Predicted effects of substitutions in a minibinder against RfaH

The target is the transcription antitermination protein RfaH from Rhodobacterales.

Target sequence: MERRWYVAQLKPNGLQLARRNLERQGLEVFCPLQRVERRRGHRVSSVLVPFFPGYFFVALAPAGGEMRAASHTRGVARLVALGPEGPKPVPAALIAALRASCSPDGILQPPGLETYEVGEAVRVTAGPLAGHVSRIVALAPEDRIWMLLDLMGRETRVAVKRSDVKRL

Starting binder sequence: MKKKLYEEFKEFFKELMIDVKKNPDKRFTKDDLYVFETLFYIAQNYYKDDGGKDYKYIDEFFKKYFKKK

The predicted pose of the binder on its target:
């Protein structure tokens, strides 16, 4: 009975509940984190949230009922499947690489973005979003950063190339 | 050893792209797909010395998919 890693979706605010209940069942849970800024009026604070908003990884045997039990666990919305044959296991080596890229606090630090920090103010310098100023809300691979921009009255999360932004 | 692991990652992501193409229904969301796209970029950057042609092919697939949906 070999366990493999799967992507699972959290219910809203469900991380602590999902982790507790899955671990109580003897299942291993991995939820890489990121630091994001939270604003309340004029106060800004830093919180740790899932690096993949609303998602985490869980190690399950593909047979024997563990997948069904995990998907019915409080705090867990579902196991993610992109195809008709159901959830596909993520390679264990990829999970190990993610773990190795985490700080001791569990914060995932993707390669290639070490010169920018979450919370820095940047200006977009190229492309259709040029001129926008916002703060980095998450780091992304391949020299990208995530920003929250107000586009047509909606707050939209966009990935922008590092080469297309400048520190203010 | 690193090269063997990188080939496993590429095969996994190529299989996922096939799954997405064969599943046009709303059984998954953009956020579901975003997780795997981000995993791909992390895997690619982890083995940056390979500078792979497959990075661009897979990146173009995800960009086309998001643009249409």
């Amino acid at each position: 009975m070999e366990r493999r890693w799967y992507v699972a979706q959290l219910k809203p605010n469900g991380l602590q509940l999902a982790r507790r209940n899955l671990e109580r069942q003897g299942l291993e849970v991995f939820c890489p984190l990121q630091r994001v800024e939270r604003r309340r009026g004029h106060r800004v604070s830093s919180v740790l949230v899932p690096f993949f908003p609303g998602y985490f990884f869980v190690a399950l045997a593909p047979a024997g009922g563990e997948m069904r039990a995990a998907s019915h666990t409080r705090g867990v919305a579902r196991l993610v499947a992109l195809g008709p044959e159901g959830p596909k296991p993520v390679p264990a080596a990829l999970i190990a690489a993610l773990r190795a890229s985490c700080s001791p606090d569990g914060i995932l630090q993707p390669p290639g973005l070490e010169t920018y920090e979450v919370g820095e103010a940047v200006r977009v310098t190229a492309g259709p979003l040029a001129g926008h100023v916002s703060r980095i809300v998450a780091l992304a691979p391949e020299d990208r950063i995530w920003m929250l921009l107000d586009l047509m009255g909606r707050e939209t999360r966009v990935a922008v190339k590092r080469s297309d932004v400048k520190r203010l | 050893m690193k090269k063997k692991l990188y080939e496993e990652f590429k095969e996994f992501f190529k299989e996922l792209m096939i799954d997405v193409k064969k599943n046009p229904d709303k059984r998954f969301t953009k956020d579901d797909l975003y997780v795997f796209e981000t995993l791909f970029y992390i895997a690619q950057n982890y083995y940056k010395d390979d500078g792979g042609k497959d990075y661009k092919y897979i990146d173009e697939f995800f960009k086309k998919y998001f643009k249409k949906k």

Every structure and every binding verdict below is computed from a modelled interface; none has been measured.

1. The starting design is the first running best. What do Y41T + I42Y + Y46L, all on the binder's helix 2, do to its predicted binding?
Result: Together they are predicted to be neutral, so the running best stays as it is. Tyr41 lay against the target's Pro141 and Glu142, while Thr41 only grazes Leu113. Tyr42 reaches more of the target than Ile42 did, adding Ala97, Pro110 and Pro111 to Leu98, with hydrogen bonds to Ser101 and the backbone of Ala97. Leu46 keeps only a faint touch on Ala97. The gains at 42 may offset the losses at 41 and 46.

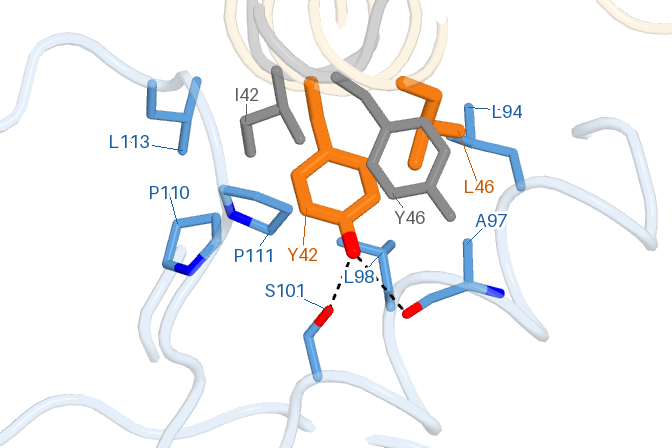
Close-up of I42Y + Y46L, with the old side chains gray, the new ones orange and target residues including Leu94, Ala97, Leu98 and Ser101 blue. The close-ups each come from a single predicted structure, whose polar contacts are dashed; the description keeps to bonds found in a majority of the models.

2. What is the effect of F9I on helix 1 + I42A on helix 2?
Result: Predicted binding is improved, and both substitutions are carried forward. Ile9 keeps the target's Ala93 and Leu94 but gives up Pro91. Ala42 still meets Leu98 and now Ala97 too. Elsewhere, the binder's Phe12 gains Leu82 and Leu94, and Tyr34 gains Phe51, while Asn23 loses its hydrogen bond to the backbone of Leu82. Smaller side chains may let the helices sit closer, but the two changes came together and neither can be credited alone.

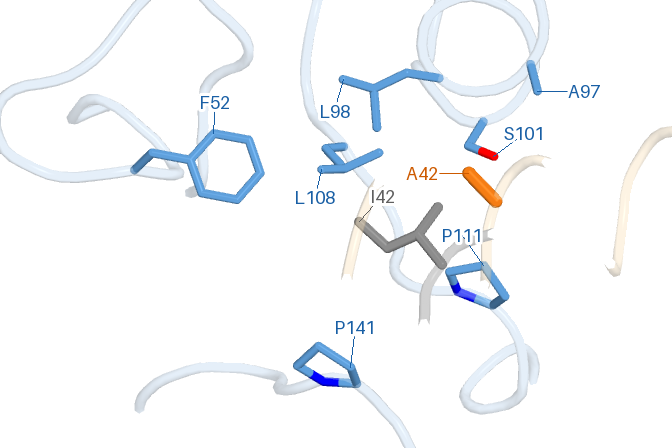
Close-up of I42A, with target residues including Ala97, Leu98, Ser101 and Pro111.

3. The running best now carries Ile9 and Ala42. How does it respond to Y41R + A42G on helix 2?
Result: The pair is predicted to be strongly deleterious, and the running best stands. Tyr41 had only a light touch on the target's Pro111, but Ala42 rested on Ala97 and Leu98. The variant has no reliable modelled placement, so its new contacts cannot be read. One plausible reason is that glycine, having no side chain, gives up alanine's small greasy contact, while arginine adds a charge nearby.

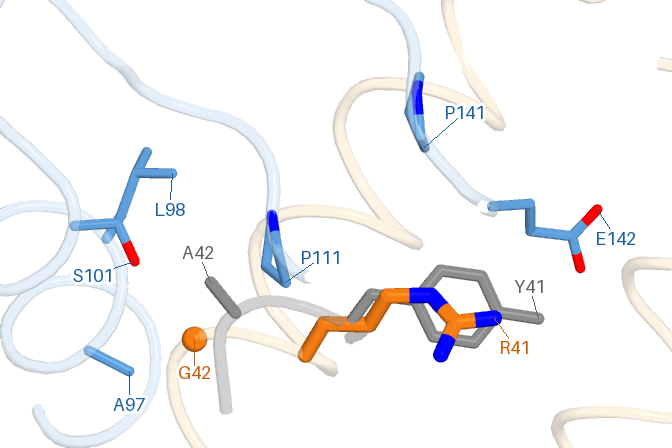
Close-up of Y41R + A42G, the variant laid onto the earlier design's pose, with target residues including Ala97, Leu98 and Pro111.

4. What happens with R27L, in the loop between the helices, + Y34H on helix 2?
Result: This is a much poorer predicted binder, and neither substitution is kept. Leu27 still meets the target's Gly83 and adds Pro84. His34, however, has no lasting contact, where Tyr34 lay against Phe51 and Phe52. The whole pose shifts, and Ala42 loses Leu98. Histidine is smaller and more polar than tyrosine, which may suit this aromatic patch less well, though the share due to R27L is unknown.

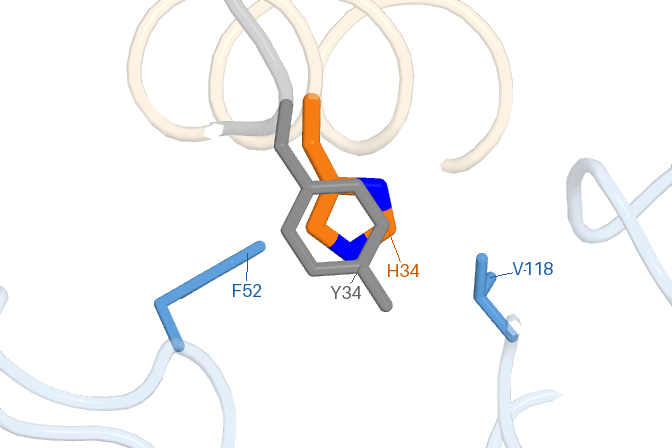
Close-up of Y34H, the old binder laid onto the new pose, with the target's Phe52 and Val118.

5. What do D31T + D32E + Y41T, all on helix 2, do together?
Result: Predicted binding is unchanged, so the running best is kept. Thr31 holds the target's Tyr55 and adds Phe52. Glu32 keeps the salt bridge with Arg78 and a hydrogen bond to Tyr55, and gains Val80, but the hydrogen bond from the backbone of residue 32 to Tyr55 goes. Thr41 touches Pro111 as lightly as Tyr41 did. Val35 loses Val7 and Tyr55. Glutamate has aspartate's charge on a longer side chain, which probably explains why the salt bridge survives.

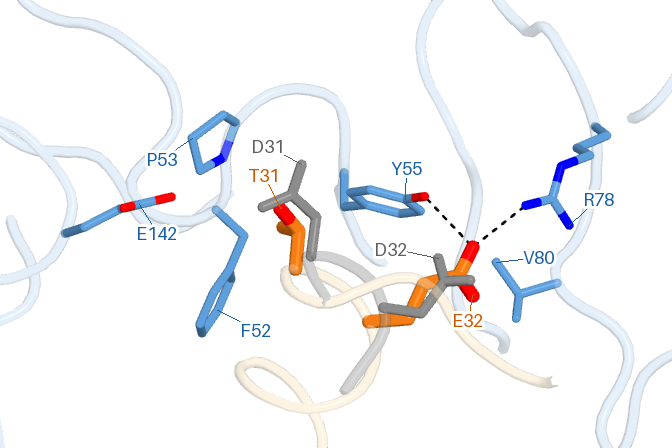
Close-up of D31T + D32E, with target residues including Phe52, Tyr55, Arg78 and Val80.

6. What is the effect of L5F + L16F on helix 1, + E37I on helix 2?
Result: The trio is expected to hurt badly, and the running best does not change. Leu5 had rested on the target's Ala93 and Leu16 on Leu82, while Glu37 had no lasting contact. With no trustworthy placement for the variant, the new contacts are unknown. Phenylalanine is bulkier than leucine and may crowd these spots, but the three substitutions are not separated.

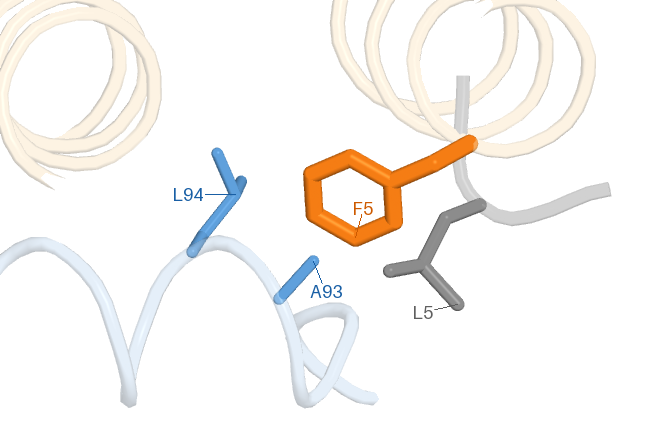
Close-up of L5F, the variant laid onto the earlier design's pose, with the target's Ala93 and Leu94.

7. How does the running best respond to D31T + D32E + E37G on helix 2?
Result: The trio is predicted to be beneficial, and all three substitutions are carried forward. Thr31 and Glu32 make the same contacts as in step 5, including the salt bridge with the target's Arg78. Residue 37 has no lasting contact before or after. Arg27 gains a hydrogen bond to the backbone of Ala81. Step 5 had Y41T in place of E37G and came out neutral, so the difference lies in that exchange; the contacts do not show which half of it matters.

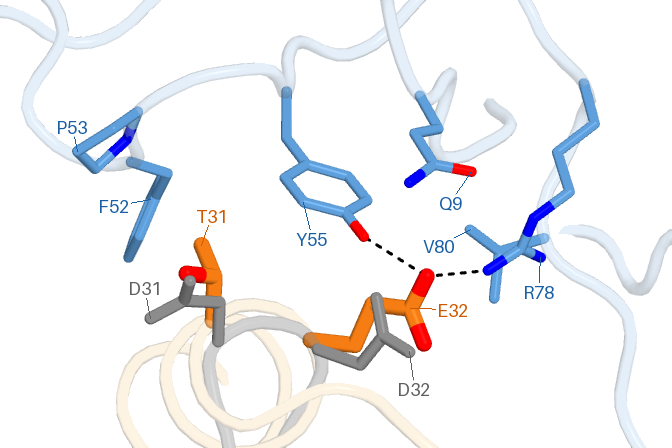
Close-up of D31T + D32E, with target residues including Phe52, Tyr55, Arg78 and Val80.

8. The running best now has Ile9, Thr31, Glu32, Gly37 and Ala42. What do Y41F + A42I on helix 2 do to it?
Result: Predicted binding is greatly reduced, and both are dropped. Locally the contacts look no weaker: Phe41 lies on the target's Pro111 and Leu113, and Ile42 keeps Ala97 and Leu98 while trading Pro111 for Pro110. Farther away, Asp19 loses its hydrogen bond to the backbone of Gly83, and Thr31 loses Phe52. Isoleucine's extra bulk may push the helix slightly out of place.

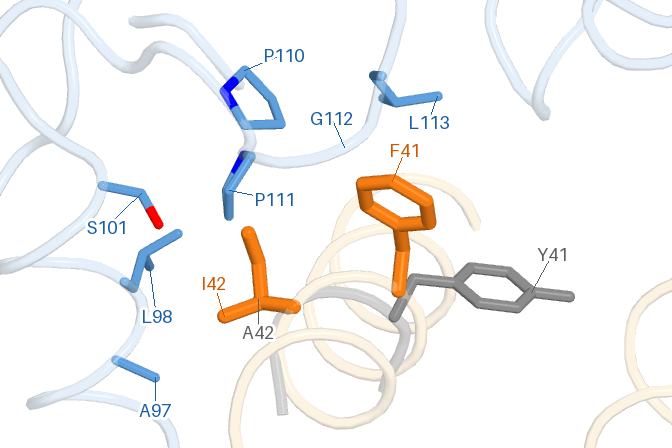
Close-up of Y41F + A42I, with target residues including Ala97, Leu98, Pro110, Pro111 and Leu113.

9. What is the effect of F12Y on helix 1, + T38V + Q44V on helix 2?
Result: The combination is predicted to be strongly deleterious, leaving the running best in place. Tyr12 keeps the target's Leu82, Pro91 and Leu94 but loses Val90. Val38 holds Phe52 and swaps Pro111 for Phe51. Residue 44 has no lasting contact in either design. Leu16 also loses Leu82. Tyrosine brings a polar hydroxyl to a greasy patch, a possible cost, though three changes are mixed here.

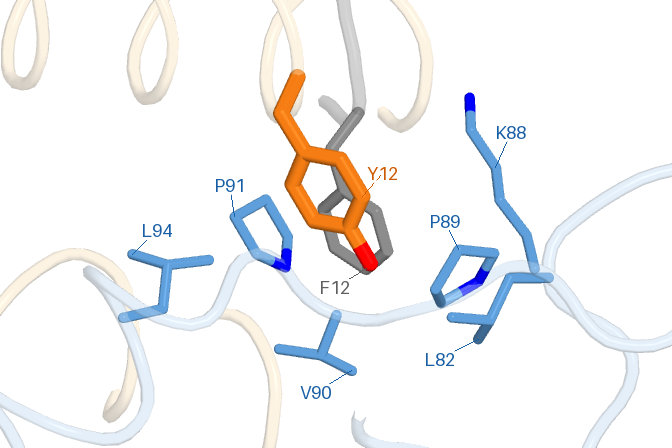
Close-up of F12Y, with target residues including Leu82, Val90, Pro91 and Leu94.

10. What do T38V on helix 2 + K48L in the loop after it do?
Result: They are expected to reduce affinity by a large margin, and neither is kept. Val38 still lies on the target's Phe52 but exchanges Pro111 for Leu113. Residue 48 has no lasting contact before or after. The losses are elsewhere: Leu5 and Ile9 both leave Ala93, and Phe28 leaves Val80. Nothing at the two substituted positions clearly explains so large a drop.

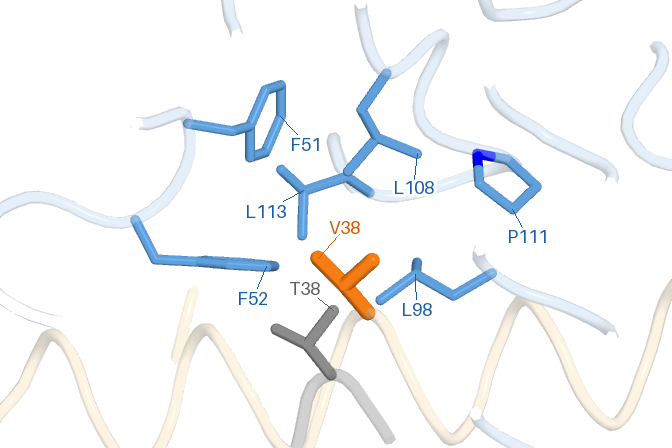
Close-up of T38V, with target residues including Phe52, Pro111 and Leu113.

11. How do Y34K + Y41T on helix 2 fare?
Result: This is a poorer predicted binder, though not drastically so, and the running best stays. Lys34 remains against the target's Phe51 and Phe52 and even adds a hydrogen bond to the backbone of Phe51. Thr41 loses the light touch on Pro111. The pose shifts, Leu16 loses Leu82, and Arg27 loses its hydrogen bond to the backbone of Ala81. Lysine lacks tyrosine's aromatic ring, which may matter beside two phenylalanines.

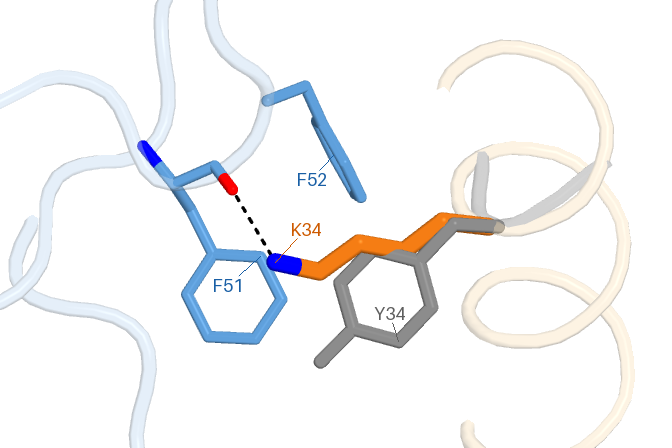
Close-up of Y34K, with the target's Phe51 and Phe52.

12. What happens with T31F on helix 2 + K69W at the binder's C-terminal end?
Result: The pair is expected to hurt severely, so Thr31 and Lys69 remain. Thr31 rested on the target's Phe52 and Tyr55, and Lys69 only brushed Leu113 and Ser163. The model finds no dependable position for the variant, so what the new rings would touch is unknown. Phenylalanine is much larger than threonine and may not fit there, but K69W could also contribute.

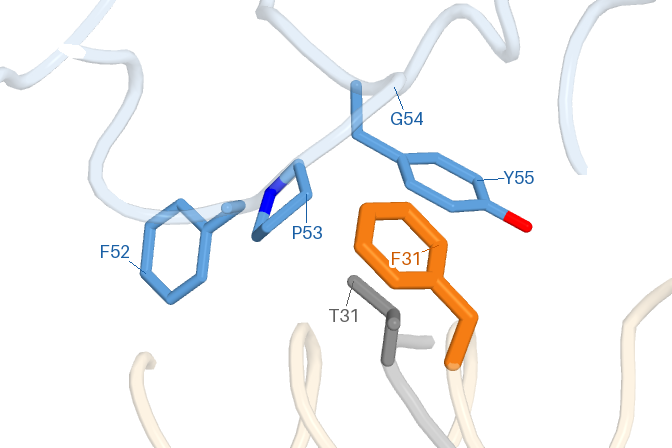
Close-up of T31F, the variant laid onto the earlier design's pose, with target residues including Phe52 and Tyr55.

13. What is the effect of L16M on helix 1 + L39F on helix 2?
Result: Predicted binding is much reduced, and both leucines are retained. Leu16 sat on the target's Leu82, and Leu39 on Phe57, Leu94 and Leu98. The variant's placement is too uncertain to compare contacts. All the side chains involved are greasy, so polarity is not the obvious problem; a ring at 39 may simply be too bulky.

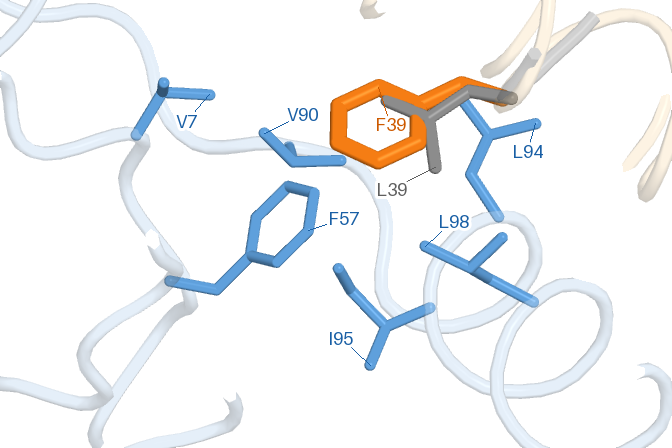
Close-up of L39F, the variant laid onto the earlier design's pose, with target residues including Phe57, Leu94 and Leu98.

14. What do I9V + F12Y, both on helix 1, do?
Result: The pair is predicted to be strongly deleterious, and the running best is unchanged. Val9 keeps the target's Leu94 but loses Ala93, as might be expected of a shorter side chain. Tyr12 keeps Val90, Pro91 and Leu94 but loses Leu82. Arg27 also loses its hydrogen bond to the backbone of Ala81, while Val35 gains Val7. The two substitutions cannot be weighed separately.

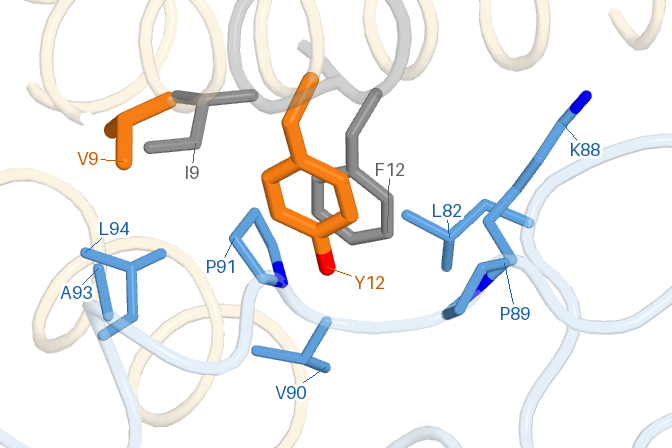
Close-up of I9V + F12Y, with target residues including Leu82, Val90, Pro91, Ala93 and Leu94.

15. How does the running best respond to F36Y + L39V on helix 2?
Result: This is a far poorer predicted binder, and neither substitution is adopted. Phe36 only skimmed the target's Val7 and Val80, whereas Leu39 rested on Phe57, Leu94 and Leu98. No placement of the variant can be relied on. Valine is smaller than leucine and may fill this greasy pocket less completely, while F36Y adds a polar group beside valines.

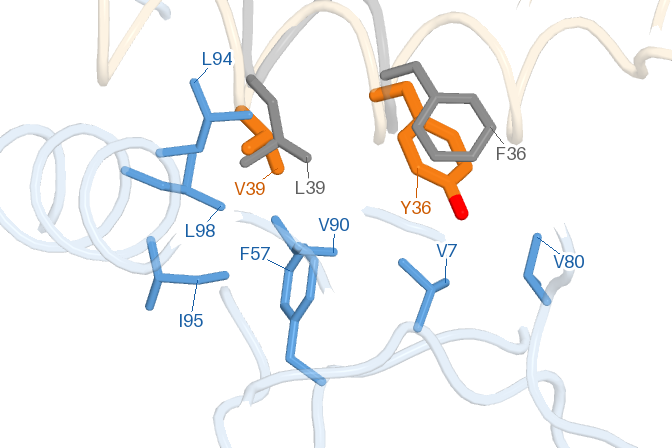
Close-up of F36Y + L39V, the variant laid onto the earlier design's pose, with target residues including Val7, Phe57, Val80, Leu94 and Leu98.

16. What is the effect of F40V + Y46L on helix 2?
Result: Together they are expected to reduce affinity greatly, so the running best holds. Residue 40 has no lasting target contact in either design. Leu46 leaves the target's Ala97 and Ala100 for Ala93. The pose shifts: Phe12 loses Leu94, and Asp19 and Arg27 lose their hydrogen bonds to the backbones of Gly83 and Ala81. Leucine is smaller than tyrosine and may reach less of this surface, but F40V is not ruled out as the cause.

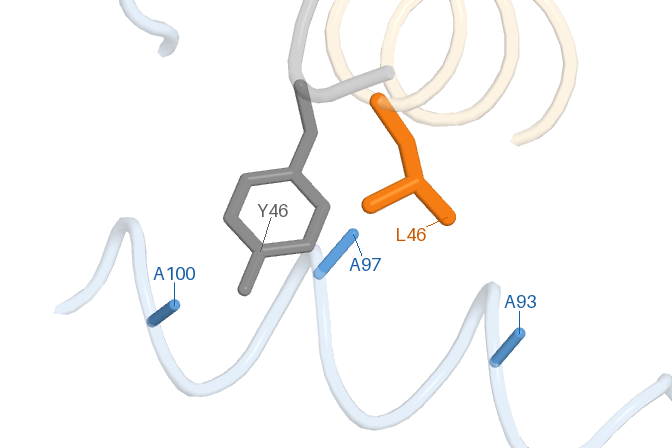
Close-up of Y46L, with the target's Ala93, Ala97 and Ala100.

17. What do E32Q + L39M + A43E, all on helix 2, do?
Result: The trio is predicted to be strongly deleterious, and none of it is kept. Glu32 had a salt bridge with the target's Arg78 and a hydrogen bond to Tyr55; Leu39 lay on Phe57, Leu94 and Leu98; Ala43 just grazed Leu94 and Ala97. The variant's position is unresolved. Glutamine carries no charge and so cannot keep the salt bridge, a likely part of the cost.

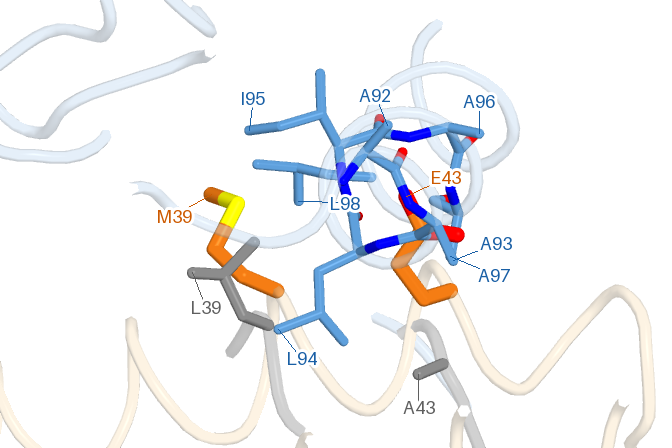
Close-up of L39M + A43E, the variant laid onto the earlier design's pose, with target residues including Leu94, Ala97 and Leu98.

18. What happens with E8N + E15D on helix 1, + Y41I on helix 2?
Result: Predicted binding is greatly reduced, and the running best remains. Asn8 touches the target's Pro91 only lightly, where Glu8 lay against it. Asp15 loses the salt bridge with Lys88, perhaps because aspartate is shorter than glutamate. Asp19 takes up that salt bridge but gives up its hydrogen bond to the backbone of Gly83. Ile41 rests more firmly on Pro111, yet Ile9 loses Ala93.

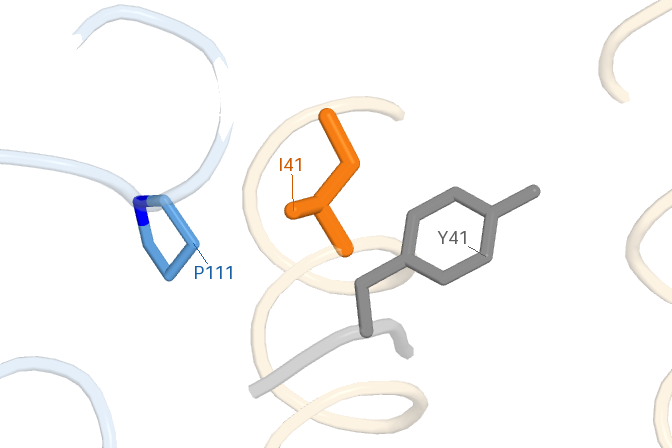
Close-up of Y41I, with the target's Pro111.

The overall best is the design from step 7, which carries F9I + D31T + D32E + E37G + I42A and is a far better predicted binder than the starting design.

Final binder sequence: MKKKLYEEIKEFFKELMIDVKKNPDKRFTKTELYVFGTLFYAAQNYYKDDGGKDYKYIDEFFKKYFKKK

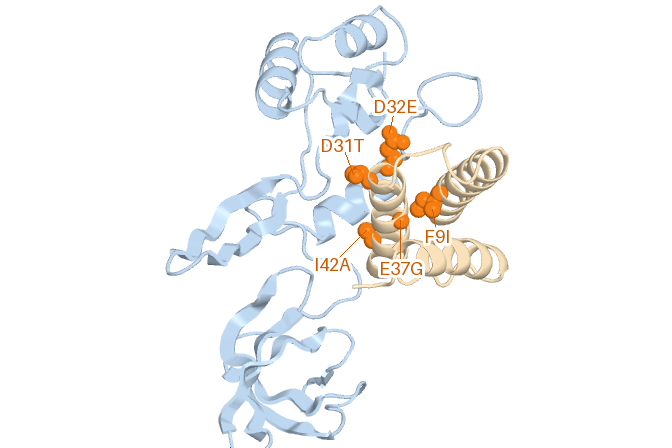
The whole final complex, target pale blue and binder pale orange, with the side chains that differ from the start as orange spheres.

What this target wants from a binder

The predictions favor two helices that set greasy side chains against the target's Leu82, Val90, Pro91, Ala93, Leu94, Ala97 and Leu98. On helix 1, Leu5, Ile9, Phe12 and Leu16 do this; on helix 2, Leu39 and Ala42. Leu39 looks demanding: phenylalanine, valine and methionine all appear in much poorer predicted binders, though always with other changes. Position 42 seems to favor a small side chain, since alanine arrived with an improvement and both glycine and isoleucine came with large losses. At position 12, both trials of tyrosine went badly, which hints that a purely greasy ring is preferred.

Around this core, charge and aromaticity matter. An acid at position 32 can pair with the target's Arg78, and Glu15 with Lys88. Tyr34 suits the target's Phe51 and Phe52 better than histidine or lysine appears to. Asp19 and Arg27 add hydrogen bonds to the backbones of Gly83 and Ala81, and these are often missing from the poorer variants.

Things to avoid, as far as these bundled trials can show, are bulky rings at positions 5, 16 and 31, loss of charge at 32, and a shortened acid at 15. Position 41 touches little, yet no substitution there came with a gain. Finally, good local contacts are no guarantee: several variants kept or added them and were still predicted to bind worse.